# Designing a nanobody against a bacterial DUF995 domain-containing protein

Target: MKRMLLASAILALSAGAALADNLAGYYGNTVVITAPDGKVTKSKVNADKSYSSVLPDGTTTQGTWAWKDDKTACFTQVTPAPAADQAPACFAIDAHKVGDSWSTKTPDGKAEIKYSLVAG

Starting nanobody, numbered sequentially like the target: DVQLVESGGGLVQAGGSLGLSCAASGTDVSNYDAGWYRQAPGKQREMVATSFNRFIISYADSAKGRFTISRDNAKNTVYLQMNSLKPEDTAVYYCNYAKRLSADDYENYWGQGTQVTVSS

Predicted starting complex, target first:
């Protein structure tokens, strides 16, 4: 009880109303990702730790995700079966809500990857 | 430290094909962005193909339909397959690995470059 209360109190305070879940606005919704060349990937991230993506060629992938740290989520493909030694795909996650659009620069700083969060 | 070894450059006739590779060592780059850039004499370095963690792939207009970027995470290696080569593809080709630090900031690693020369 005392050890559980101390651990639970720390976890409850950490997991309580003050804990930011940067994926909270994404659950059940779709991130539309537009590459600099206009090709589109659509990804759904779910609270049950599942995800799915539709790639520009129409290929569908599915898998699971987990936090690596408080800002980074990593996505592990399950279907289709990943290549041997395929590492999880990890992304820095900023909090967003449906209706938001944002972008990141490419490594050379000359173009952008564009994102939007849309309902469903 | 990340160390990059490029290979595969050379002289090829117009219409020919050439495959470039860039092996990284010193750290696991499977979650870095990877790309190929080129610089012709007197021109600025330009993006040719970028792979953002395998799911987001973008090509320059000049490369679309002819070049294919791919990755082998088990070998810590990024590839550029170049088909239907033209004299205007003549340039030094550089591989890039980039660790995204924020939306607009990267820790970039560049290869030393490999010459591709396409004769008419």
């Amino acid at each position: 009880m005392k050890r559980m209360l101390l651990a639970s109190a720390i976890l409850a305070l950490s997991a309580g109303a003050a804990l930011a879940d940067n994926l909270a606005g994404y659950y059940g919704n779709t991130v539309v990702i537009t590459a600099p060349d206009g090709k589109v990937t659509k990804s759904k991230v779910n609270a049950d730790k599942s995800y799915s993506s539709v790639l520009p060629d129409g290929t569908t992938t599915q898998g699971t995700w987990a936090w690596k740290d408080d800002k980074t989520a990593c996505f592990t493909q399950v279907t289709p079966a990943p290549a041997a030694d395929q590492a999880p795909a990890c992304f820095a996650i900023d909090a967003h809500k449906v209706g938001d659009s944002w972008s990141t620069k490419t490594p050379d700083g000359k173009a952008e990857i564009k994102y939007s969060l849309v309902a469903g | 430290d990340v160390q990059l070894v490029e290979s595969g450059g050379g002289l090829v006739q117009a219409g020919g094909s050439l495959g470039l590779s860039c092996a990284a060592s010193g750290t696991d780059v499977s979650n870095y962005d990877a790309g190929w850039y080129r610089q012709a004499p007197g021109k600025q370095r330009e993006m040719v193909a970028t792979s953002f963690n395998r799911f987001i792939i973008s090509y320059a207009d000049s490369a679309k339909g002819r070049f294919t970027i791919s990755r082998d995470n088990a070998k810590n290696t990024v590839y550029l397959q170049m088909n239907s080569l033209k004299p205007e593809d003549t340039a030094v080709y550089y591989c890039n690995y980039a660790k995204r630090l924020s939306a607009d900031d990267y820790e970039n690693y560049w290869g030393q470059g490999t010459q591709v020369t396409v004769s008419s």

Every structure and binding effect described here came from computation, not measurement.

## CDR3 and the target loop around Pro107

We began with aspartate in place of Tyr106 and serine in place of Asn108, in the binder's CDR3. Tyr106 had lain along target residues Lys105 to Pro107, and both had hydrogen-bonded to that backbone. The predicted effect on target engagement was a large loss. No reliable pose emerged, perhaps because shorter side chains could not hold the loop.

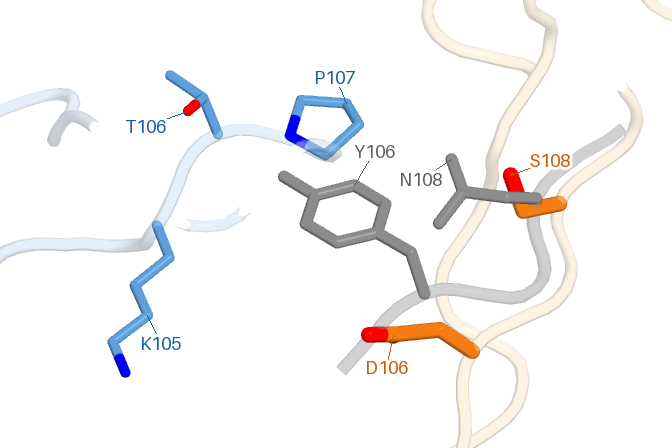
Aspartate 106 and serine 108, overlaid on the earlier pose near Lys105, Thr106 and Pro107, with old side chains gray, new ones orange and target residues blue. Only one of the repeated predictions is pictured each time, with dashes for its possible hydrogen bonds; the description keeps to bonds found in a majority of the models.

Next came methionine in place of Asn53, phenylalanine in place of Ser58 and serine in place of Asp104. The originals had hydrogen-bonded to the target backbone at Cys90, Asp37 and Lys105, respectively. For this variant, predicted binding stayed about the same, so we kept the starting design. The pose shifted and those bonds vanished, but Phe58 covered target Pro36, Asp37 and Thr106, possibly compensating.

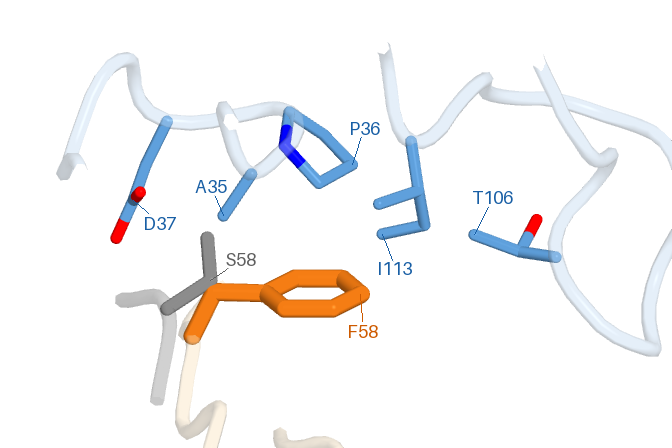
Phenylalanine in place of Ser58, with target Pro36, Asp37 and Thr106.

The following design had valine in place of CDR1's Ser30, which had grazed target Ala87, and serine in place of Asp104, beside target Lys105. These edits were expected to improve binding, and this became the running best. Val30 rested against Ala87, while Ser104 still touched Lys105 without the hydrogen bond. Added nonpolar contact may have helped, though neither edit was tested alone.

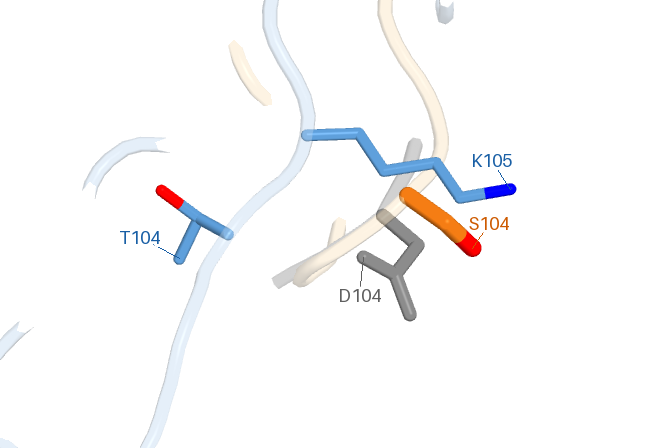
Serine in place of Asp104, with target Thr104 and Lys105.

## CDR2, its neighbors and the strand around Phe91

We then tried valine in place of Asn31, which had hydrogen-bonded to target Cys90's backbone, and phenylalanine in place of Asn53, which had touched target Phe91. The modelled variant looked like a far worse binder than the running best. Phe53 reached target Ile113 and Tyr115, but Val31 could not make the hydrogen bond, and CDR3 lost its backbone pairing with target Lys105. The larger ring may have unsettled the fit.

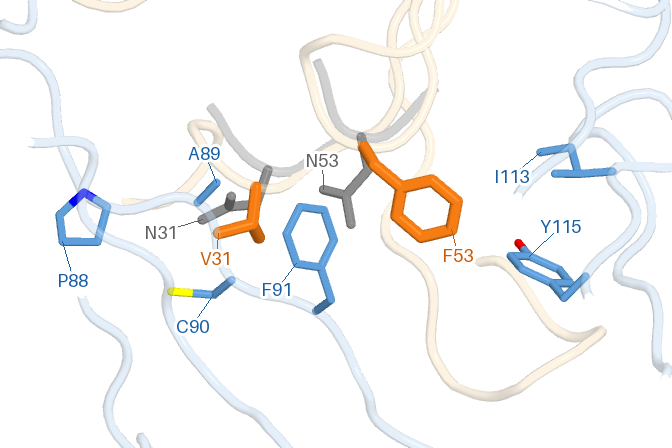
Valine 31 and phenylalanine 53, with target Cys90, Phe91, Ile113 and Tyr115.

Another design carried tryptophan in place of Phe55, which had leaned on target Ala89 and Phe91, and phenylalanine in place of Ser58, by target Pro36 and Asp37. Predicted engagement fell below the running best. Trp55 reached the target's Tyr51 and Phe75, but binder residues 58 and 59 lost their hydrogen bonds to Asp37, which may have outweighed that gain.

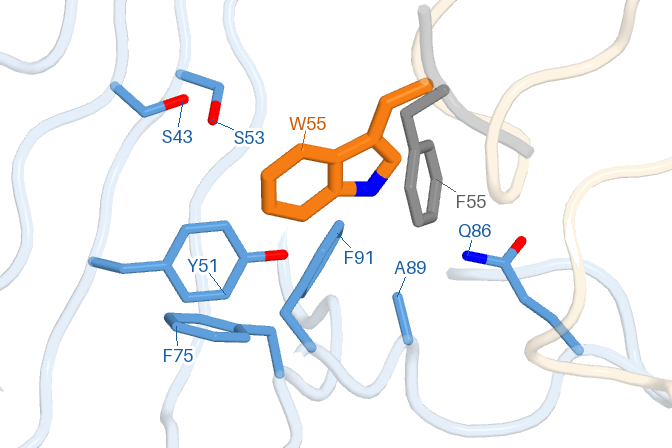
Tryptophan in place of Phe55, with target Tyr51, Phe75 and Phe91.

Then came threonine in place of Arg54, which had hydrogen-bonded to target Ala87's backbone and touched Ala89, and aspartate in place of Ser104, against target Lys105. For this variant, predicted binding deteriorated. Thr54 only brushed Ala89, Asp104 stayed on Lys105, and the binder's Asp72 approached the like-charged target Asp85. Hydrogen bonds also formed elsewhere, so the contacts gave no clear explanation.

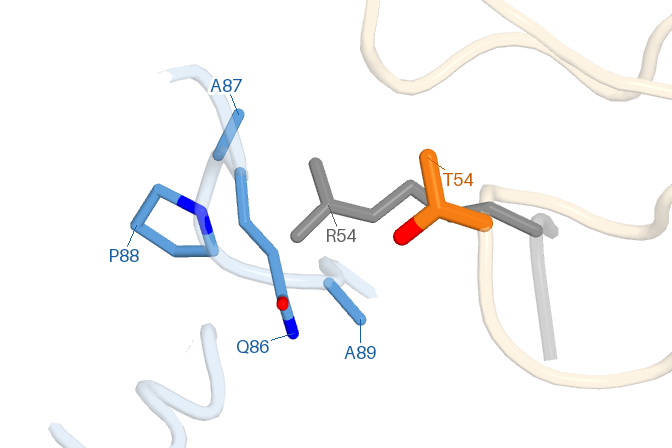
Threonine in place of Arg54, with target Ala87 and Ala89.

## Both flanks of the interface

We tried leucine in place of Arg100, which had touched target Thr104, with tryptophan in place of Tyr106, on the adjoining target loop. The pair was expected to weaken binding greatly. The complex had no dependable pose. Tryptophan is aromatic too, but may have been too bulky, or the arginine may have been missed.

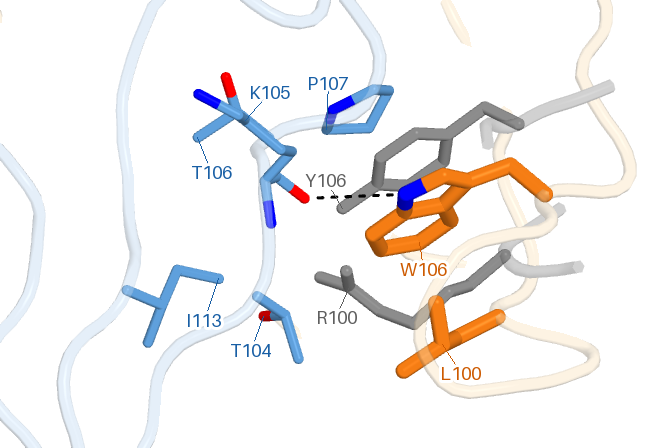
Leucine 100 and tryptophan 106, with target Thr104 to Pro107.

The next design had serine in place of Phe55 and lysine in place of Tyr106, removing the rings that met target Phe91 and Pro107. In the prediction, it looked like a much poorer binder than the running best. The pose moved, and neither new residue kept steady contact. A small hydroxyl and a flexible, charged chain presumably could not replace broad aromatic surfaces.

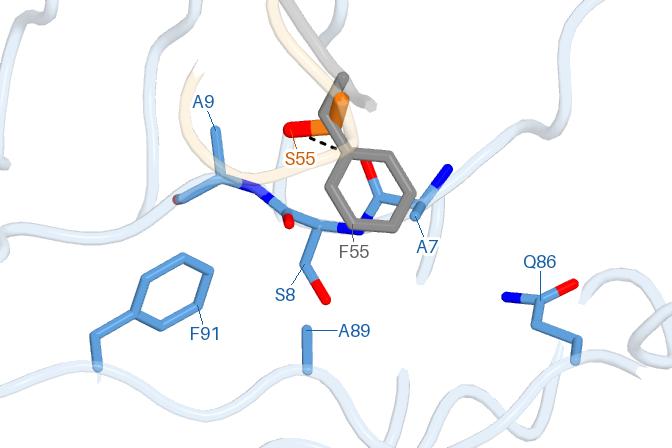
Serine in place of Phe55, with target Ala89 and Phe91.

We also tested arginine in place of Tyr59, whose backbone had hydrogen-bonded to target Asp37, and alanine in place of Ser104, beside target Lys105. Computed engagement dropped sharply. Arg59 only skimmed target Asp37 and Lys39, and Ala104 lost steady contact. Since arginine has the same backbone as tyrosine, the lost bond suggested that the loop had moved.

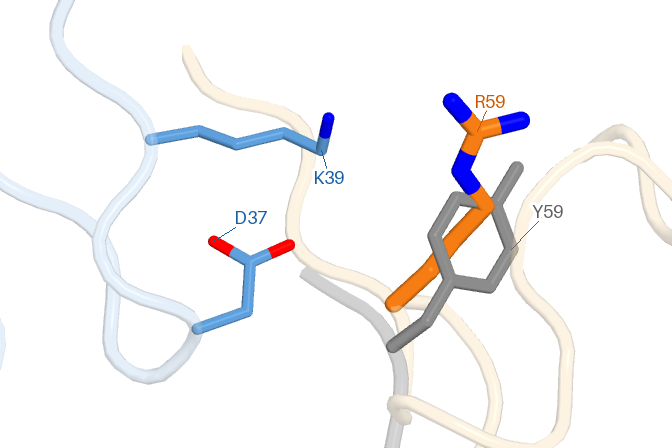
Arginine in place of Tyr59, with target Asp37 and Lys39.

## The aromatic patch and the Pro36 loop

Two familiar edits then came together: threonine in place of Arg54, by target Ala87 and Ala89, and tryptophan in place of Phe55, on target Ala89 and Phe91. For this variant, predicted binding improved, making it the running best. Trp55 kept those partners and added target Tyr51 and Phe75, while the binder's Asn53 regained its bond to Cys90. The larger ring plausibly suited this aromatic patch, but each edit had fared worse in other company, so the credit belonged to the pair.

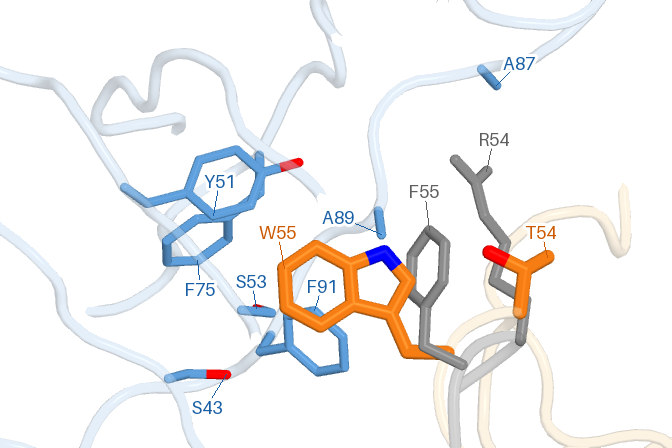
Threonine 54 and tryptophan 55, with target Tyr51, Phe75, Ala89 and Phe91.

Onto that design went phenylalanine in place of Ser58, which had hydrogen-bonded to target Asp37, and aspartate in place of Ser104, against target Lys105. These edits were expected to weaken binding substantially. Asp104 stayed on Lys105 and Phe58 met target Ala35 and Pro36, but the Asp37 bond went, and the binder's Phe52 and Ile56 lost contacts there. The ring may have displaced its neighbors.

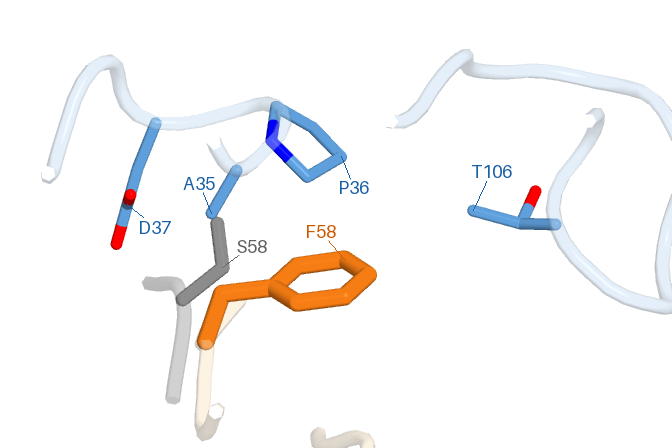
Phenylalanine in place of Ser58, with target Ala35, Pro36 and Asp37.

We next tried leucine in place of Phe52, tyrosine in place of Trp55 and tryptophan in place of Tyr106. The old rings had covered, respectively, the target's Pro36 and Ile113, its aromatic patch, and Pro107. The computed variant looked far worse than the running best, and its placement was uncertain. Reshaping these rings at once may have spoiled the fit, with no single edit clearly responsible.

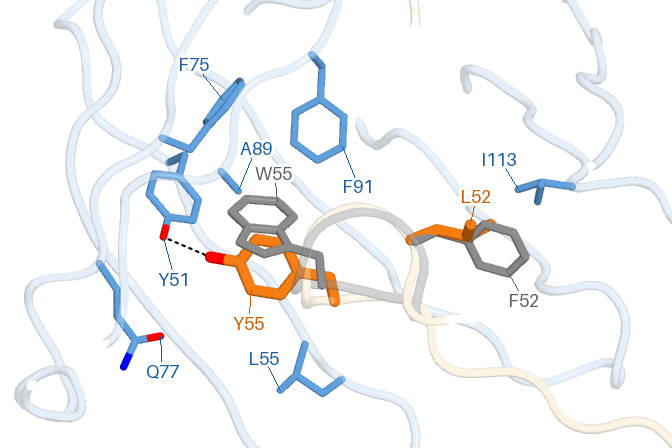
Leucine 52 and tyrosine 55, with target Tyr51, Phe75, Phe91 and Ile113.

Then came phenylalanine in place of CDR1's Asp33, which had hardly reached target Pro107, along with phenylalanine in place of Ser58, by target Asp37, and aspartate in place of Ser104, by target Lys105. Predicted engagement improved, and this became the running best. Phe33 settled against target Pro107 and Ile113, Phe58 extended to Thr106, and Trp55 gained a backbone hydrogen bond to Thr41. The other two edits alone had fared far worse on the same parent, so Phe33 made the difference, probably by replacing a charge with a ring beside nonpolar residues.

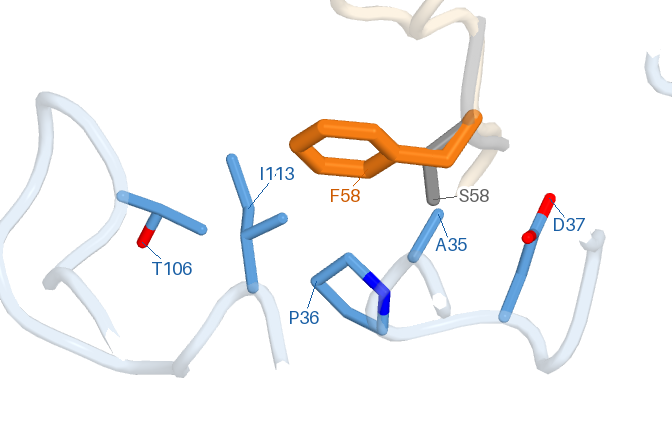
Phenylalanine in place of Ser58, with target Ala35, Pro36, Asp37 and Thr106.

## Around Cys90, Lys105 and Asp37

The following design had tyrosine in place of Phe52, now against target Phe91, and proline in place of Asp104, against target Lys105. Predicted binding persisted essentially unchanged, and the running best stayed. Both contacts survived, and Tyr52 hydrogen-bonded to target Cys90's backbone. That gain may have been offset by losses elsewhere, including binder Ala103's backbone bond to Lys105.

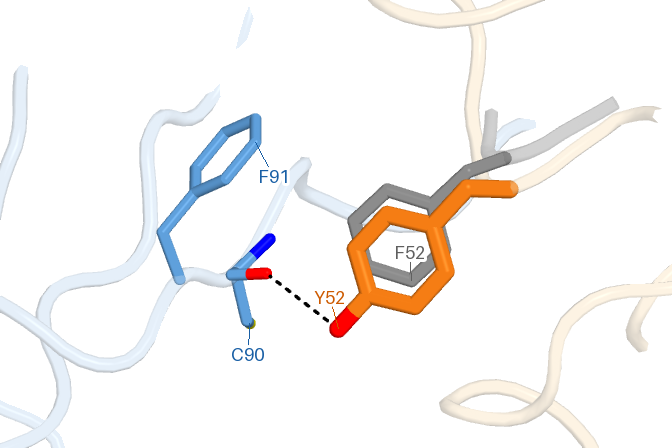
Tyrosine in place of Phe52, with target Cys90 and Phe91.

We tried alanine in place of Val30, serine in place of Asn31 and histidine in place of Tyr106, whose target partners had been Ala87, Cys90 and the Pro107 loop, respectively. The edits were expected to weaken binding severely. CDR1 moved toward target Lys68 and Thr72, and His106 merely grazed Lys105. Smaller side chains on both flanks probably let the binder slip.

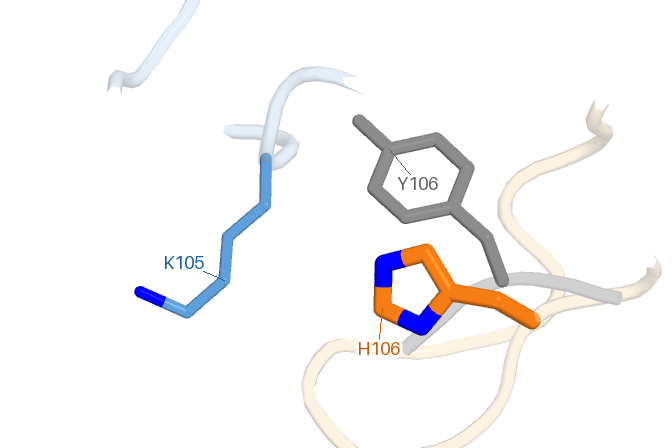
Histidine in place of Tyr106, with target Lys105 and the old binder overlaid on the new pose.

Another design put tryptophan in place of Ile57, which had lightly brushed target Ala35, Asp37 and Lys39, and glutamate in place of Asp104, against target Lys105. The modelled variant looked like a far worse binder than the running best. Trp57 found no steady partner, Glu104 stayed on Lys105, and the binder's Ile56 left target Ile113. These modest changes did not explain so large a drop.

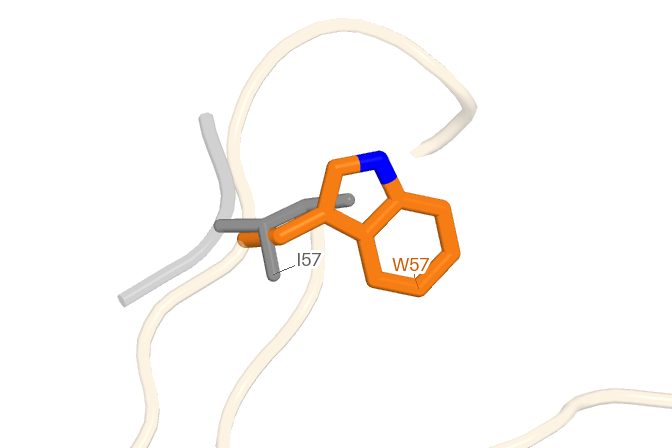
Tryptophan in place of Ile57, with no target residue close enough to draw.

## What the target wants

The overall best carried Val30, Phe33, Thr54, Trp55 and Phe58, with Asp104 restored. It was predicted to bind far better than the starting design, in a confidently modelled complex.

Final sequence: DVQLVESGGGLVQAGGSLGLSCAASGTDVVNYFAGWYRQAPGKQREMVATSFNTWIIFYADSAKGRFTISRDNAKNTVYLQMNSLKPEDTAVYYCNYAKRLSADDYENYWGQGTQVTVSS

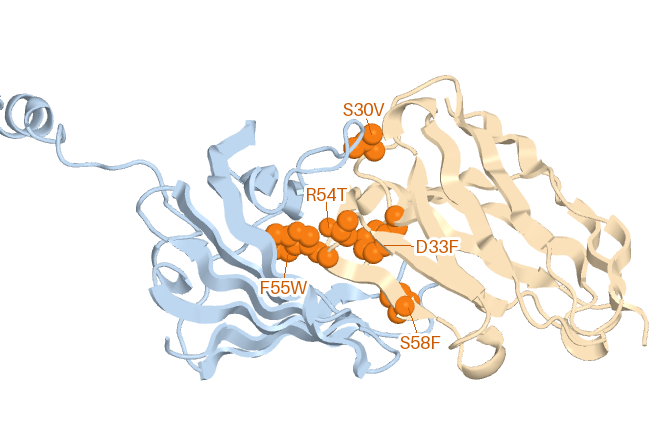
The final complex, with the target pale blue, the binder pale orange and side chains that differ from the start as orange spheres.

The predictions favored aromatic side chains on the target's nonpolar surfaces: binder Trp55, paired with Thr54, among Tyr51, Phe75 and Phe91; Phe33 against Pro107 and Ile113; and Tyr106 along Lys105 to Pro107. Binder position 52 accepted phenylalanine or tyrosine against Phe91, and small, nonpolar Val30 suited Ala87. Phe58 belonged to an improvement only alongside Phe33.

The favored design also hydrogen-bonded to target Asp37 through Tyr59 and Lys64, and to the Lys105 to Pro107 backbone through Ala103, Tyr106 and Asn108. Binder position 104 showed no consistent need for a negative charge.

The predictions argued against replacing the binder's Tyr106 or Asn31, shrinking position 55, or introducing Trp57 or Arg59. Every such design fared far worse, although each carried other edits that may have shared the blame.